Variants of a minibinder against CcmA

The target is the bacterial cell shape determination protein CcmA: MRSNKQNLSIIDKELKIDGSIESCGKLIIKGEVKGTIDGDVVIIAQDGKVNSNLTKVSSVTIGGSFEGELIASKELILLATGSCEGKVVCQDLIVENGGMLNADISCKTTSKMESGKKEKSFFSKKTGSEQKDEKQIEV

The starting binder is: NNSSPEGAVRINVKGKKGRSLNFVLTNEGEGESEYRFNYYMLFFIIEAVEALDKGELTEEVVEELFEKYKKYSDYSLMLRIKKQIIEQVRQNQ

Computed backbone of the complex, before any changes:
């Protein structure tokens, strides 16, 4: 929002959309959407329901229900009230206690990410837990 | 359909031939309200499901996959996932 030139869009609780949505910012879905979504940051609120043959986003947070095919290039966050079913492509999955996922799961293969073991450096190519050693070893 | 019982994460990962691995994560202890599955943990699960689909998932294969990915992920969660996969392998012997 402030750092983006795009604004917030809201599909409110009683709105029902059957079609295609293109969004370049944060999209909050409190109502019902059927069809395709091409977005950036999408939040499906607790009452939101999405039935989508293809949803392509950077990040999605699901507090309601999603069914269909979902490609999240960064992350899928499933809240305690959320459910997700179908096919999911993501790189990170975060699930709160109570969340439910029933899906064929895959990760987008980047040759550099998957071959990071072969060409890895302890620093830049393995971003995340390697640089936080205490997090890697937490048990 | 819209909410799981309190305190449980339920994940069913389906293979292309109709087999699946099921995970139920409940924490009787305090401290965890969410579980994070990074890229390497997802690959651990995905490769296990692929082996299951081929009828090739054994405890030894699960241990090999675990060793491959364990140091890149939350170790405590990796152990819990491994245990549940092994339990499912044993149930299907």
């Amino acid at each position: 929002m402030r750092s983006n030139k795009q604004n917030l869009s809201i599909i409110d609780k009683e709105l029902k959309i059957d079609g295609s949505i293109e969004s370049c910012g944060k999209l909050i879905i409190k109502g019902e959407v059927k069809g395709t979504i091409d977005g950036d940051v999408v939040i499906i609120a607790q009452d939101g329901k999405v039935n989508s043959n293809l949803t392509k986003v950077s990040s999605v947070t699901i507090g309601g229900s999603f069914e269909g095919e979902l490609i999240a290039s960064k992350e899928l966050i499933l809240l305690a009230t959320g459910s997700c079913e179908g096919k999911v492509v993501c790189q990170d999955l975060i699930v709160e206690n109570g969340g439910m996922l029933n899906a064929d799961i895959s990760c987008k293969t980047t040759s550099k990410m998957e071959s990071g073991k072969k060409e890895k450096s302890f620093f830049s190519k393995k971003t995340g837990s390697e640089q936080k050693d205490e997090k890697q070893i937490e048990v | 359909n819209n909410s799981s019982p309190e305190g449980a994460v339920r994940i069913n990962v389906k293979g292309k031939k109709g087999r699946s691995l099921n995970f139920v994560l409940t924490n009787e202890g305090e401290g965890e309200s969410e579980y994070r599955f990074n890229y390497y943990m997802l690959f651990f699960i995905i490769e296990a499901v692929e082996a299951l689909d081929k009828g090739e998932l054994t405890e030894e294969v699960v241990e090999e996959l675990f060793e491959k990915y364990k140091k890149y992920s939350d170790y405590s969660l990796m152990l819990r996932i491994k245990k549940q996969i092994i339990e499912q392998v044993r149930q299907n012997q």

Every structure and effect on binding here is a computed prediction, presumably reasonable but not measured.

1. The first round makes the binder swaps R10→L and N27→P. R10 pairs its backbone with target G99 and L101 and rests against M100, while N27, in a loop, has no regular target contact. Do the swaps hurt or help binding? They are predicted to help, and this variant becomes the parent sequence, the base for further swaps. L10 keeps the same contacts, P27 meets target N97, and binder G7 gains a backbone hydrogen bond to target G98. Leucine may suit the greasy methionine, or proline may steady the loop.

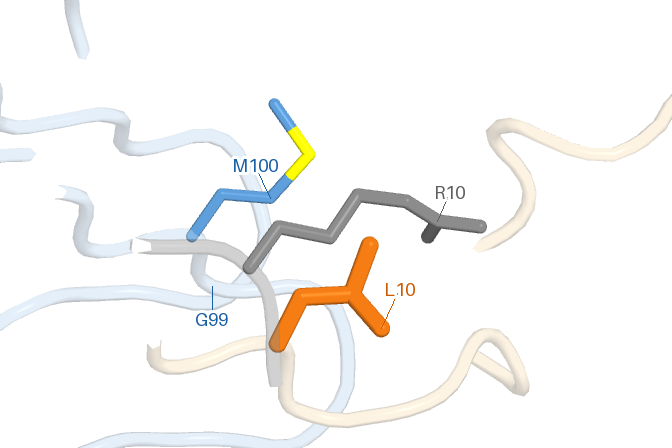
R10→L beside target G99 and M100, with the old side chain gray, the new one orange and target residues blue. Here and below, any dashes link polar atoms that lie close in one sampled model; the text follows the consensus of the predictions, so the two can differ.

2. Next come P5→L, at a loop position free of the target, and V13→L, where the first strand touches target I105. How does this variant bind compared with the parent sequence? Far more weakly, the prediction says. It cannot be placed reliably on the target. Leucine may fit the strand less well than valine, though losing the proline could also matter.

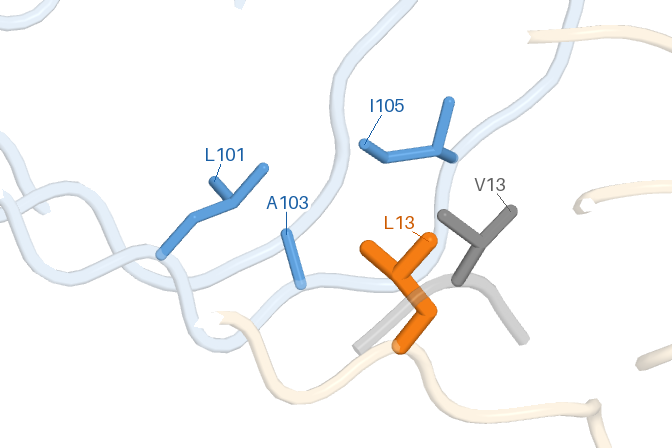
V13→L with target L101, A103 and I105.

3. This round combines N12→R, K14→P and P27→N. N12 hydrogen-bonds to target L101, N102 and A103, K14 pairs with target A103, and P27 touches target N97. Is this an upgrade or a downgrade? A predicted downgrade. The binder sits differently, with R12 pairing with target L93 and V95, P14 against target I94 and E96, and N27 bonding to target C107 and T109. Proline lacks a backbone NH, so it plausibly disrupts the original strand pairing.

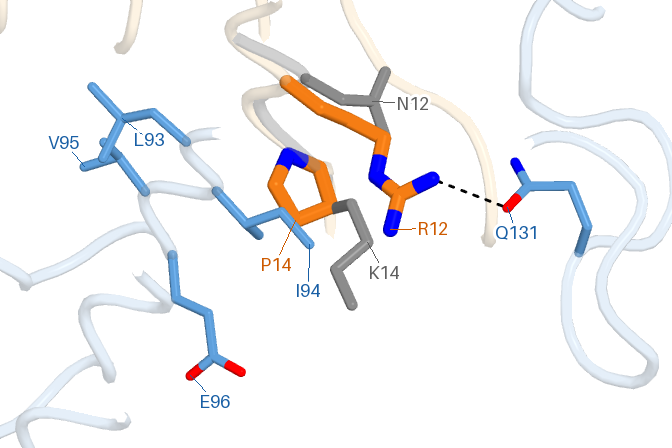
N12→R and K14→P near target L93, I94, V95 and E96, with the old binder laid onto the variant's pose.

4. Binder F37, in the third strand, pairs with target L93 and leans against it. Does F37→K outperform the parent sequence? No, its predicted binding is far poorer. No dependable arrangement on the target emerges, probably because a charged lysine is a poor substitute for an aromatic ring against leucine.

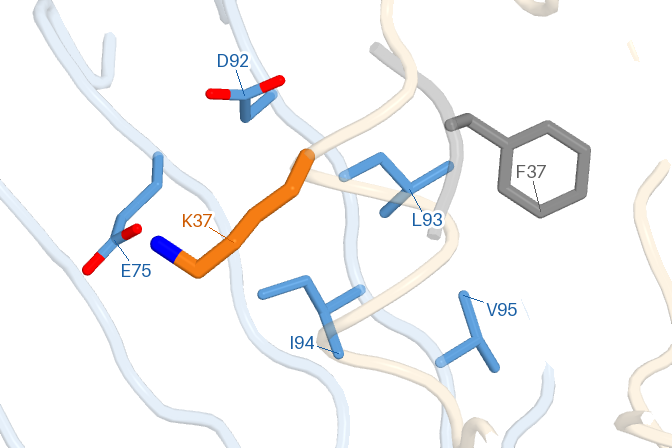
F37→K near target D92, L93 and I94, with the variant laid onto the earlier pose.

5. Now N12→Q lengthens a side chain that bonds to target N102, and R36→Y replaces one that forms a salt bridge with target D92 and touches I94. Which way does affinity move? Downward, by prediction. Q12 keeps the contacts of asparagine, while Y36 still touches target I94 and hydrogen-bonds to D92. Losing the charge pair is a likely cost, although the swaps are not tested separately.

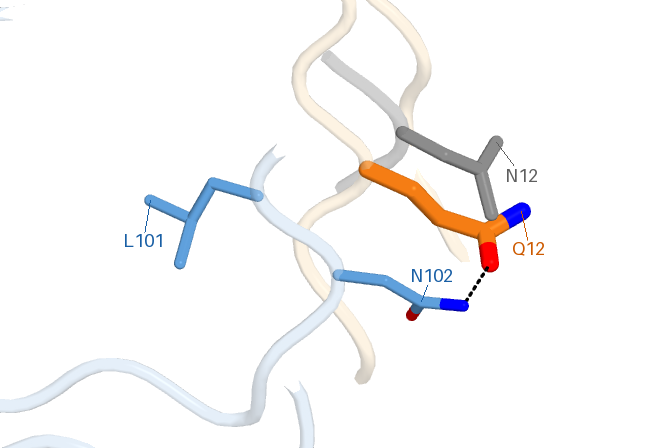
N12→Q with target L101 and N102.

6. Binder L10 lies against target M100, and binder Y35 pairs with the backbone of target V95. Do L10→I and Y35→H hurt or help? They are predicted to hurt a great deal. Both positions keep their backbone bonds and H35 adds a hydrogen bond to target N97, but I10 loses touch with the methionine. Isoleucine's different branching or histidine's smaller, more polar ring may loosen the fit.

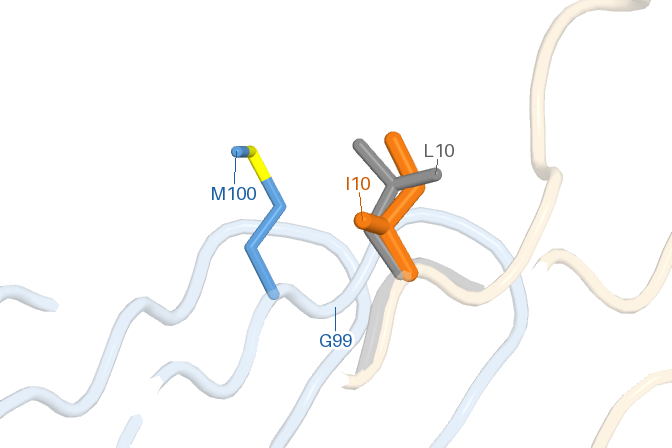
L10→I near target G99 and M100, with the old binder laid onto the variant's pose.

7. Here the swaps are S33→N, L42→Y and K68→L. S33 bonds to the backbone of target N97, L42 reaches from the first helix to target D92, L93 and C107, and K68, in the second helix, has no lasting target contact. How does the variant compare? It is expected to bind much more weakly than the parent sequence. Its position on the target is uncertain, so crowding by the larger Y42 is only a guess.

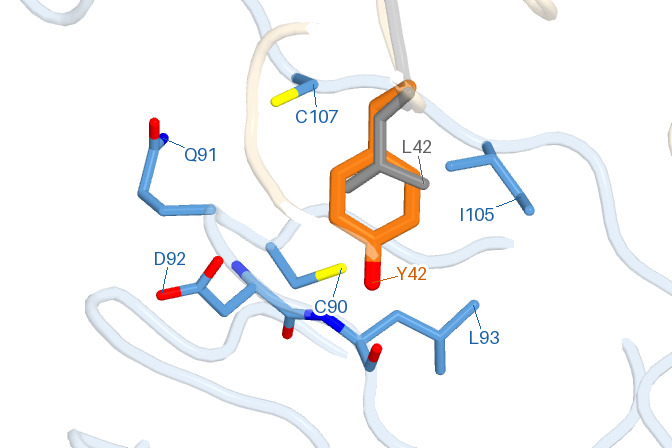
L42→Y among target D92, L93 and C107, with the variant laid onto the earlier pose.

8. Binder K14 touches target N102 and A103, and binder I46, in the first helix, touches target I105 and S106. Is K14→Q with I46→F an upgrade or a downgrade? A steep downgrade in predicted binding. The binder shifts, bringing Q14 to target I94, V95 and N97, and F46 to target V95, N97 and G98. Binder A8, L10 and N12 all lose hydrogen bonds. Perhaps the ring does not fit where isoleucine sits.

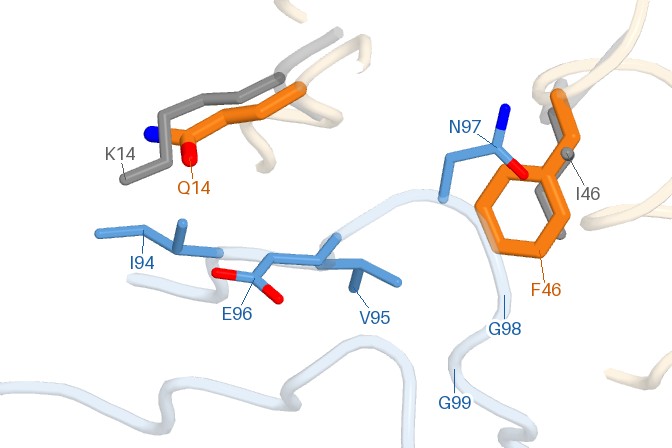
K14→Q and I46→F along target I94 to G99, with the old binder laid onto the variant's pose.

9. The swaps N12→Y, V13→L and F43→I alter residues that touch target N102, I105 and C107, respectively. Does this variant outperform the parent sequence? No, it is modelled to fall far short. Each new residue touches the same partner, but Y12 lacks the hydrogen bond to target N102, and binder R36 loses its salt bridge. Those polar losses may account for the drop.

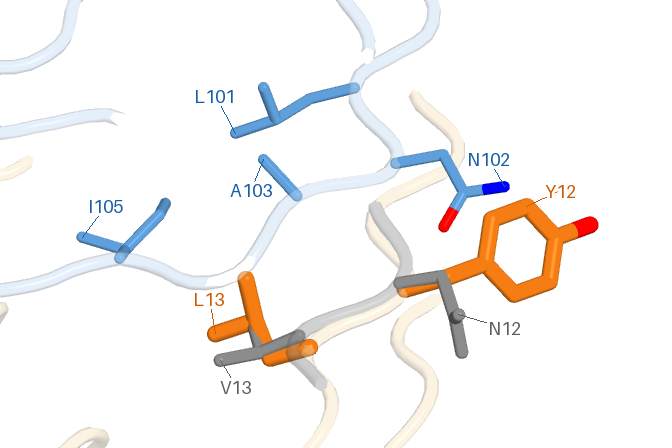
N12→Y and V13→L with target L101, N102, A103 and I105.

10. Binder K14 sits by target N102 and A103, F43 by target C107, and I46 by target I105 and S106. Where does affinity go with K14→I, F43→K and I46→F? Predicted affinity goes sharply downward. The variant finds no clear placement. Adding both charge and bulk to a nonpolar helix face is a plausible cause, though the strand swap may contribute.

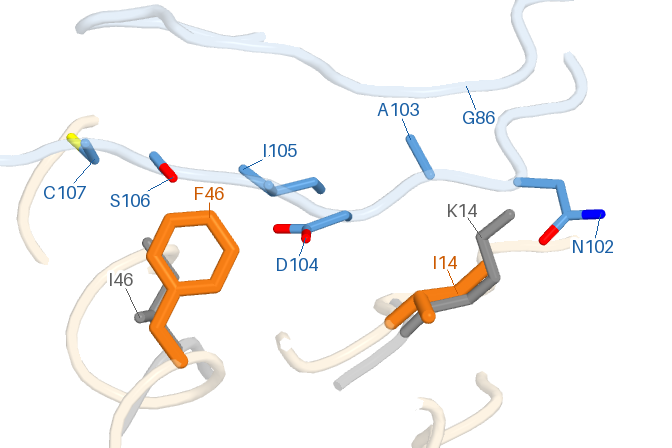
I46→F and K14→I along target N102 to C107, with the variant laid onto the earlier pose.

11. Binder V9, in the first strand, touches target V95. Does V9→L hurt or help? It hurts predicted binding badly. L9 reaches target V95 and G99, but binder L10 parts from target M100, and both the hydrogen bond to target N102 and the salt bridge to D92 disappear. The longer side chain seems to unsettle contacts well beyond its own.

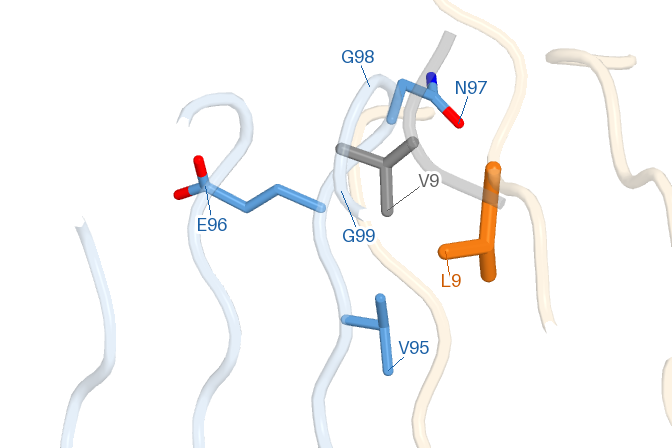
V9→L beside target V95 to G99.

12. This round makes G7→S, Y35→F and Y39→F. The old residues form backbone bonds with target G98, V95 and Q91, respectively, and Y39 also lies against target Q91, C107 and M113. How does the variant bind? More weakly than the parent sequence, as modelled. The binder shifts, S7 only grazes target N97, and F39 keeps only target Q91, while F35 stays paired. The bond from binder E32 to target N97 gives way to one from binder A8, and R36 loses its salt bridge. The shift may be the cost, but no single swap can be blamed.

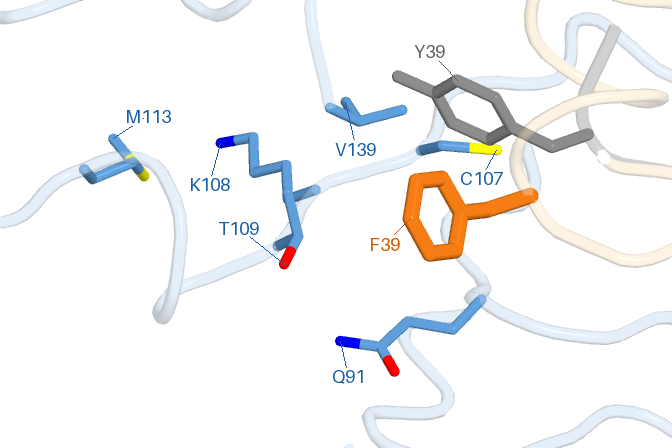
Y39→F near target Q91, C107 and M113.

13. Binder L10 touches target M100, while binder V13 and I46 both touch target I105. Are L10→R, V13→I and I46→N an upgrade or a downgrade? A large predicted downgrade. No trustworthy complex results. The starting binder docks with R10, so suspicion falls more on the other swaps, especially a polar asparagine facing the nonpolar target I105.

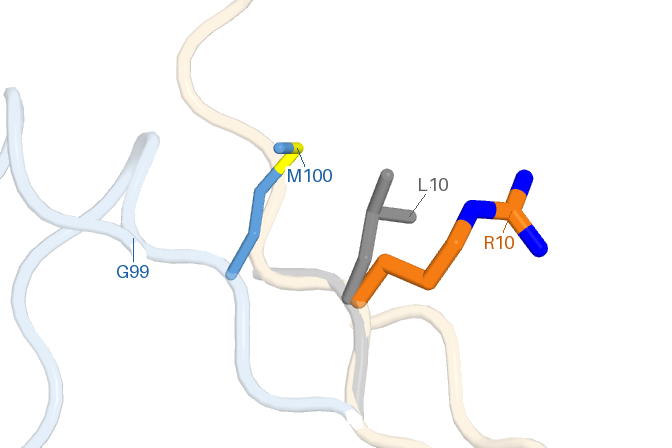
L10→R near target G99 and M100, with the variant laid onto the earlier pose.

14. Binder E47, in the first helix, has no persistent contact with the target. Does E47→Q outperform the parent sequence? Yes, it is predicted to bind better and becomes the new parent sequence. Q47 makes no persistent contact either, and binder F43 loses touch with target C107. The contacts do not explain the gain, though removing a negative charge may act indirectly.

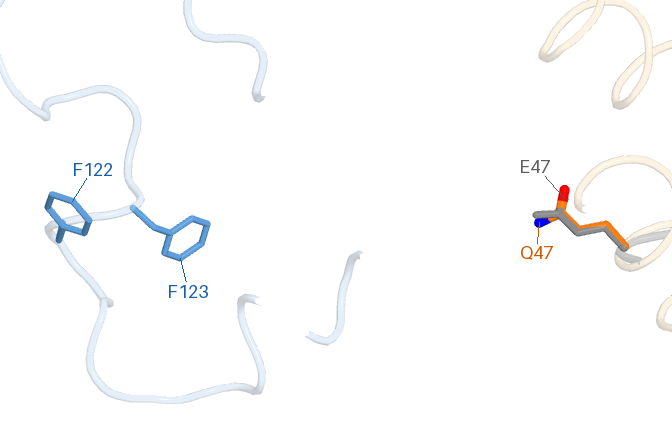
E47→Q with target F122 and F123.

15. Next are V9→A, E34→S and Y39→S. V9 touches target V95, E34 lies against target I94 and the likewise negative E96, and Y39 pairs with target Q91 and touches C107. Which way does affinity move? Upward, by prediction, and all three swaps join the parent sequence. A9 still touches target V95, S34 touches target E96, and S39 keeps the backbone bond. The binder shifts so that its I11 meets target V95 and its Y35 hydrogen-bonds to target N97. Relief of charge repulsion and a closer fit from smaller side chains could both contribute.

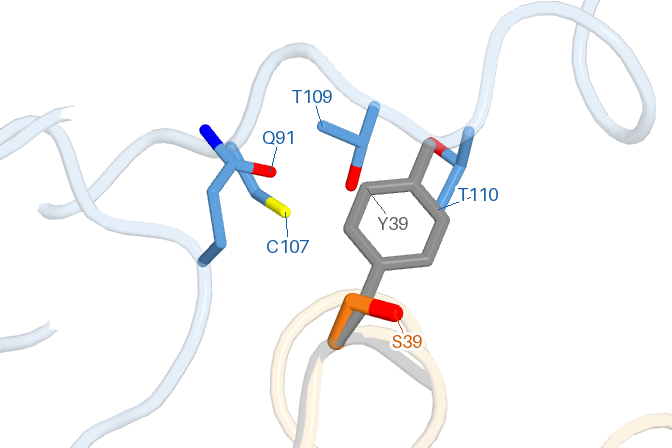
Y39→S near target Q91 and C107, with the old binder laid onto the variant's pose.

16. Binder A9 rests against target V95, while binder E56, in a loop, holds no target contact. Do A9→R and E56→T hurt or help? They are expected to hurt binding severely. T56 stays uninvolved, but R9 takes over the contact with target M100 from binder L10, which also loses its bond to target G99. Binder A8 replaces E32 in bonding to target N97. As with leucine, position 9 appears short of room.

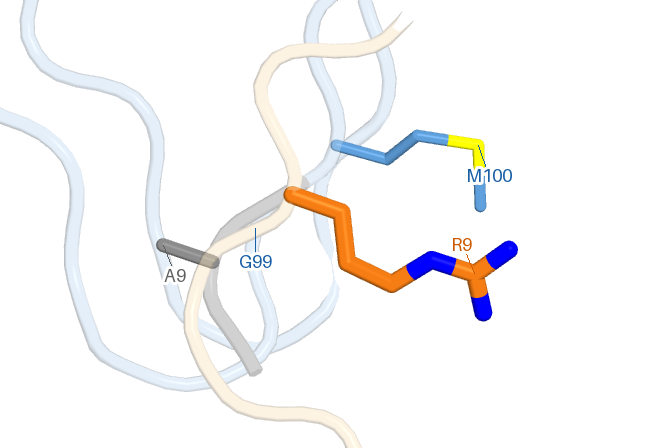
A9→R near target G99 and M100, with the old binder laid onto the variant's pose.

17. The swaps S33→K and T58→S both fall in loops, where S33 bonds to the backbone of target N97 and T58 has no regular target partner. How does this variant compare? It is predicted to bind about as well as the parent sequence, which stays unchanged. K33 keeps the backbone bond and adds another hydrogen bond to target N97, and S58 stays free. Position 33 probably works mainly through its backbone here.

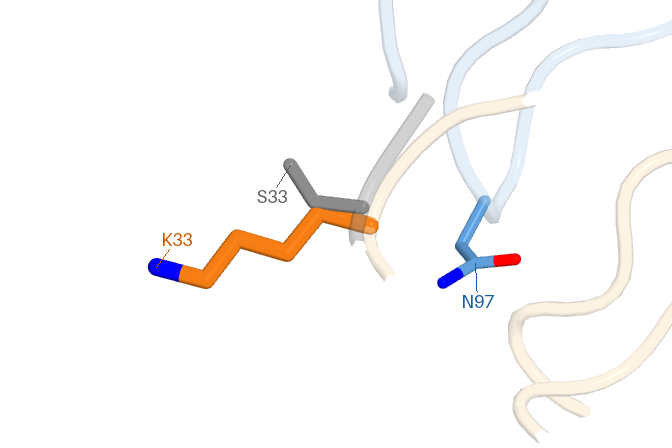
S33→K beside target N97.

The best design overall comes from round 15. It carries V9→A, R10→L, N27→P, E34→S, Y39→S and E47→Q, has a confidently modelled interface, and is predicted to bind far better than the start.

Its sequence is: NNSSPEGAALINVKGKKGRSLNFVLTPEGEGESSYRFNSYMLFFIIQAVEALDKGELTEEVVEELFEKYKKYSDYSLMLRIKKQIIEQVRQNQ

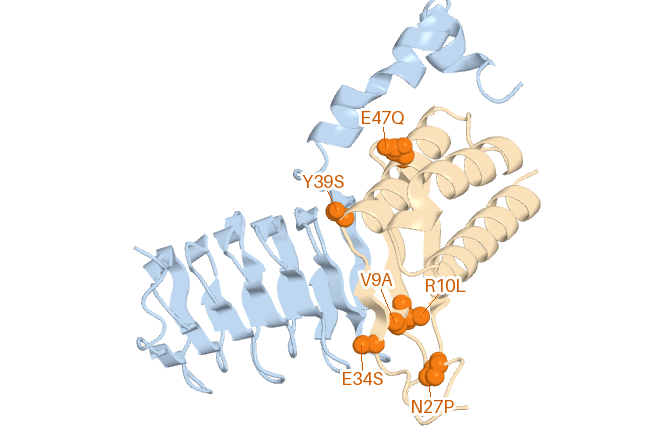
The whole final complex, with the target pale blue, the binder pale orange and side chains that differ from the start as orange spheres.

Against CcmA, the predictions favor backbone pairing along two stretches: binder positions 8 to 14 with target G98 to A103, and binder positions 33 to 39 with target Q91 to N97. Around this pairing they favor nonpolar binder side chains, with L10 against target M100, I11 against target V95 and L101, V13 and I46 against target I105, and F37 and L42 against target L93. The preferred polar partners are binder N12 for target N102, R36 for target D92, and Y35 for target N97. Position 9 does best small and position 47 uncharged, and serines at 34 and 39 are favored as part of a combined swap.

The clearest things to avoid are a long side chain at binder position 9 and lysine at 37. With less certainty, because the swaps come in groups, the predictions also disfavor leucine at 13, proline at 14, aromatic rings at 42 or 46, polar residues at 43 or 46, and a negative charge beside target E96.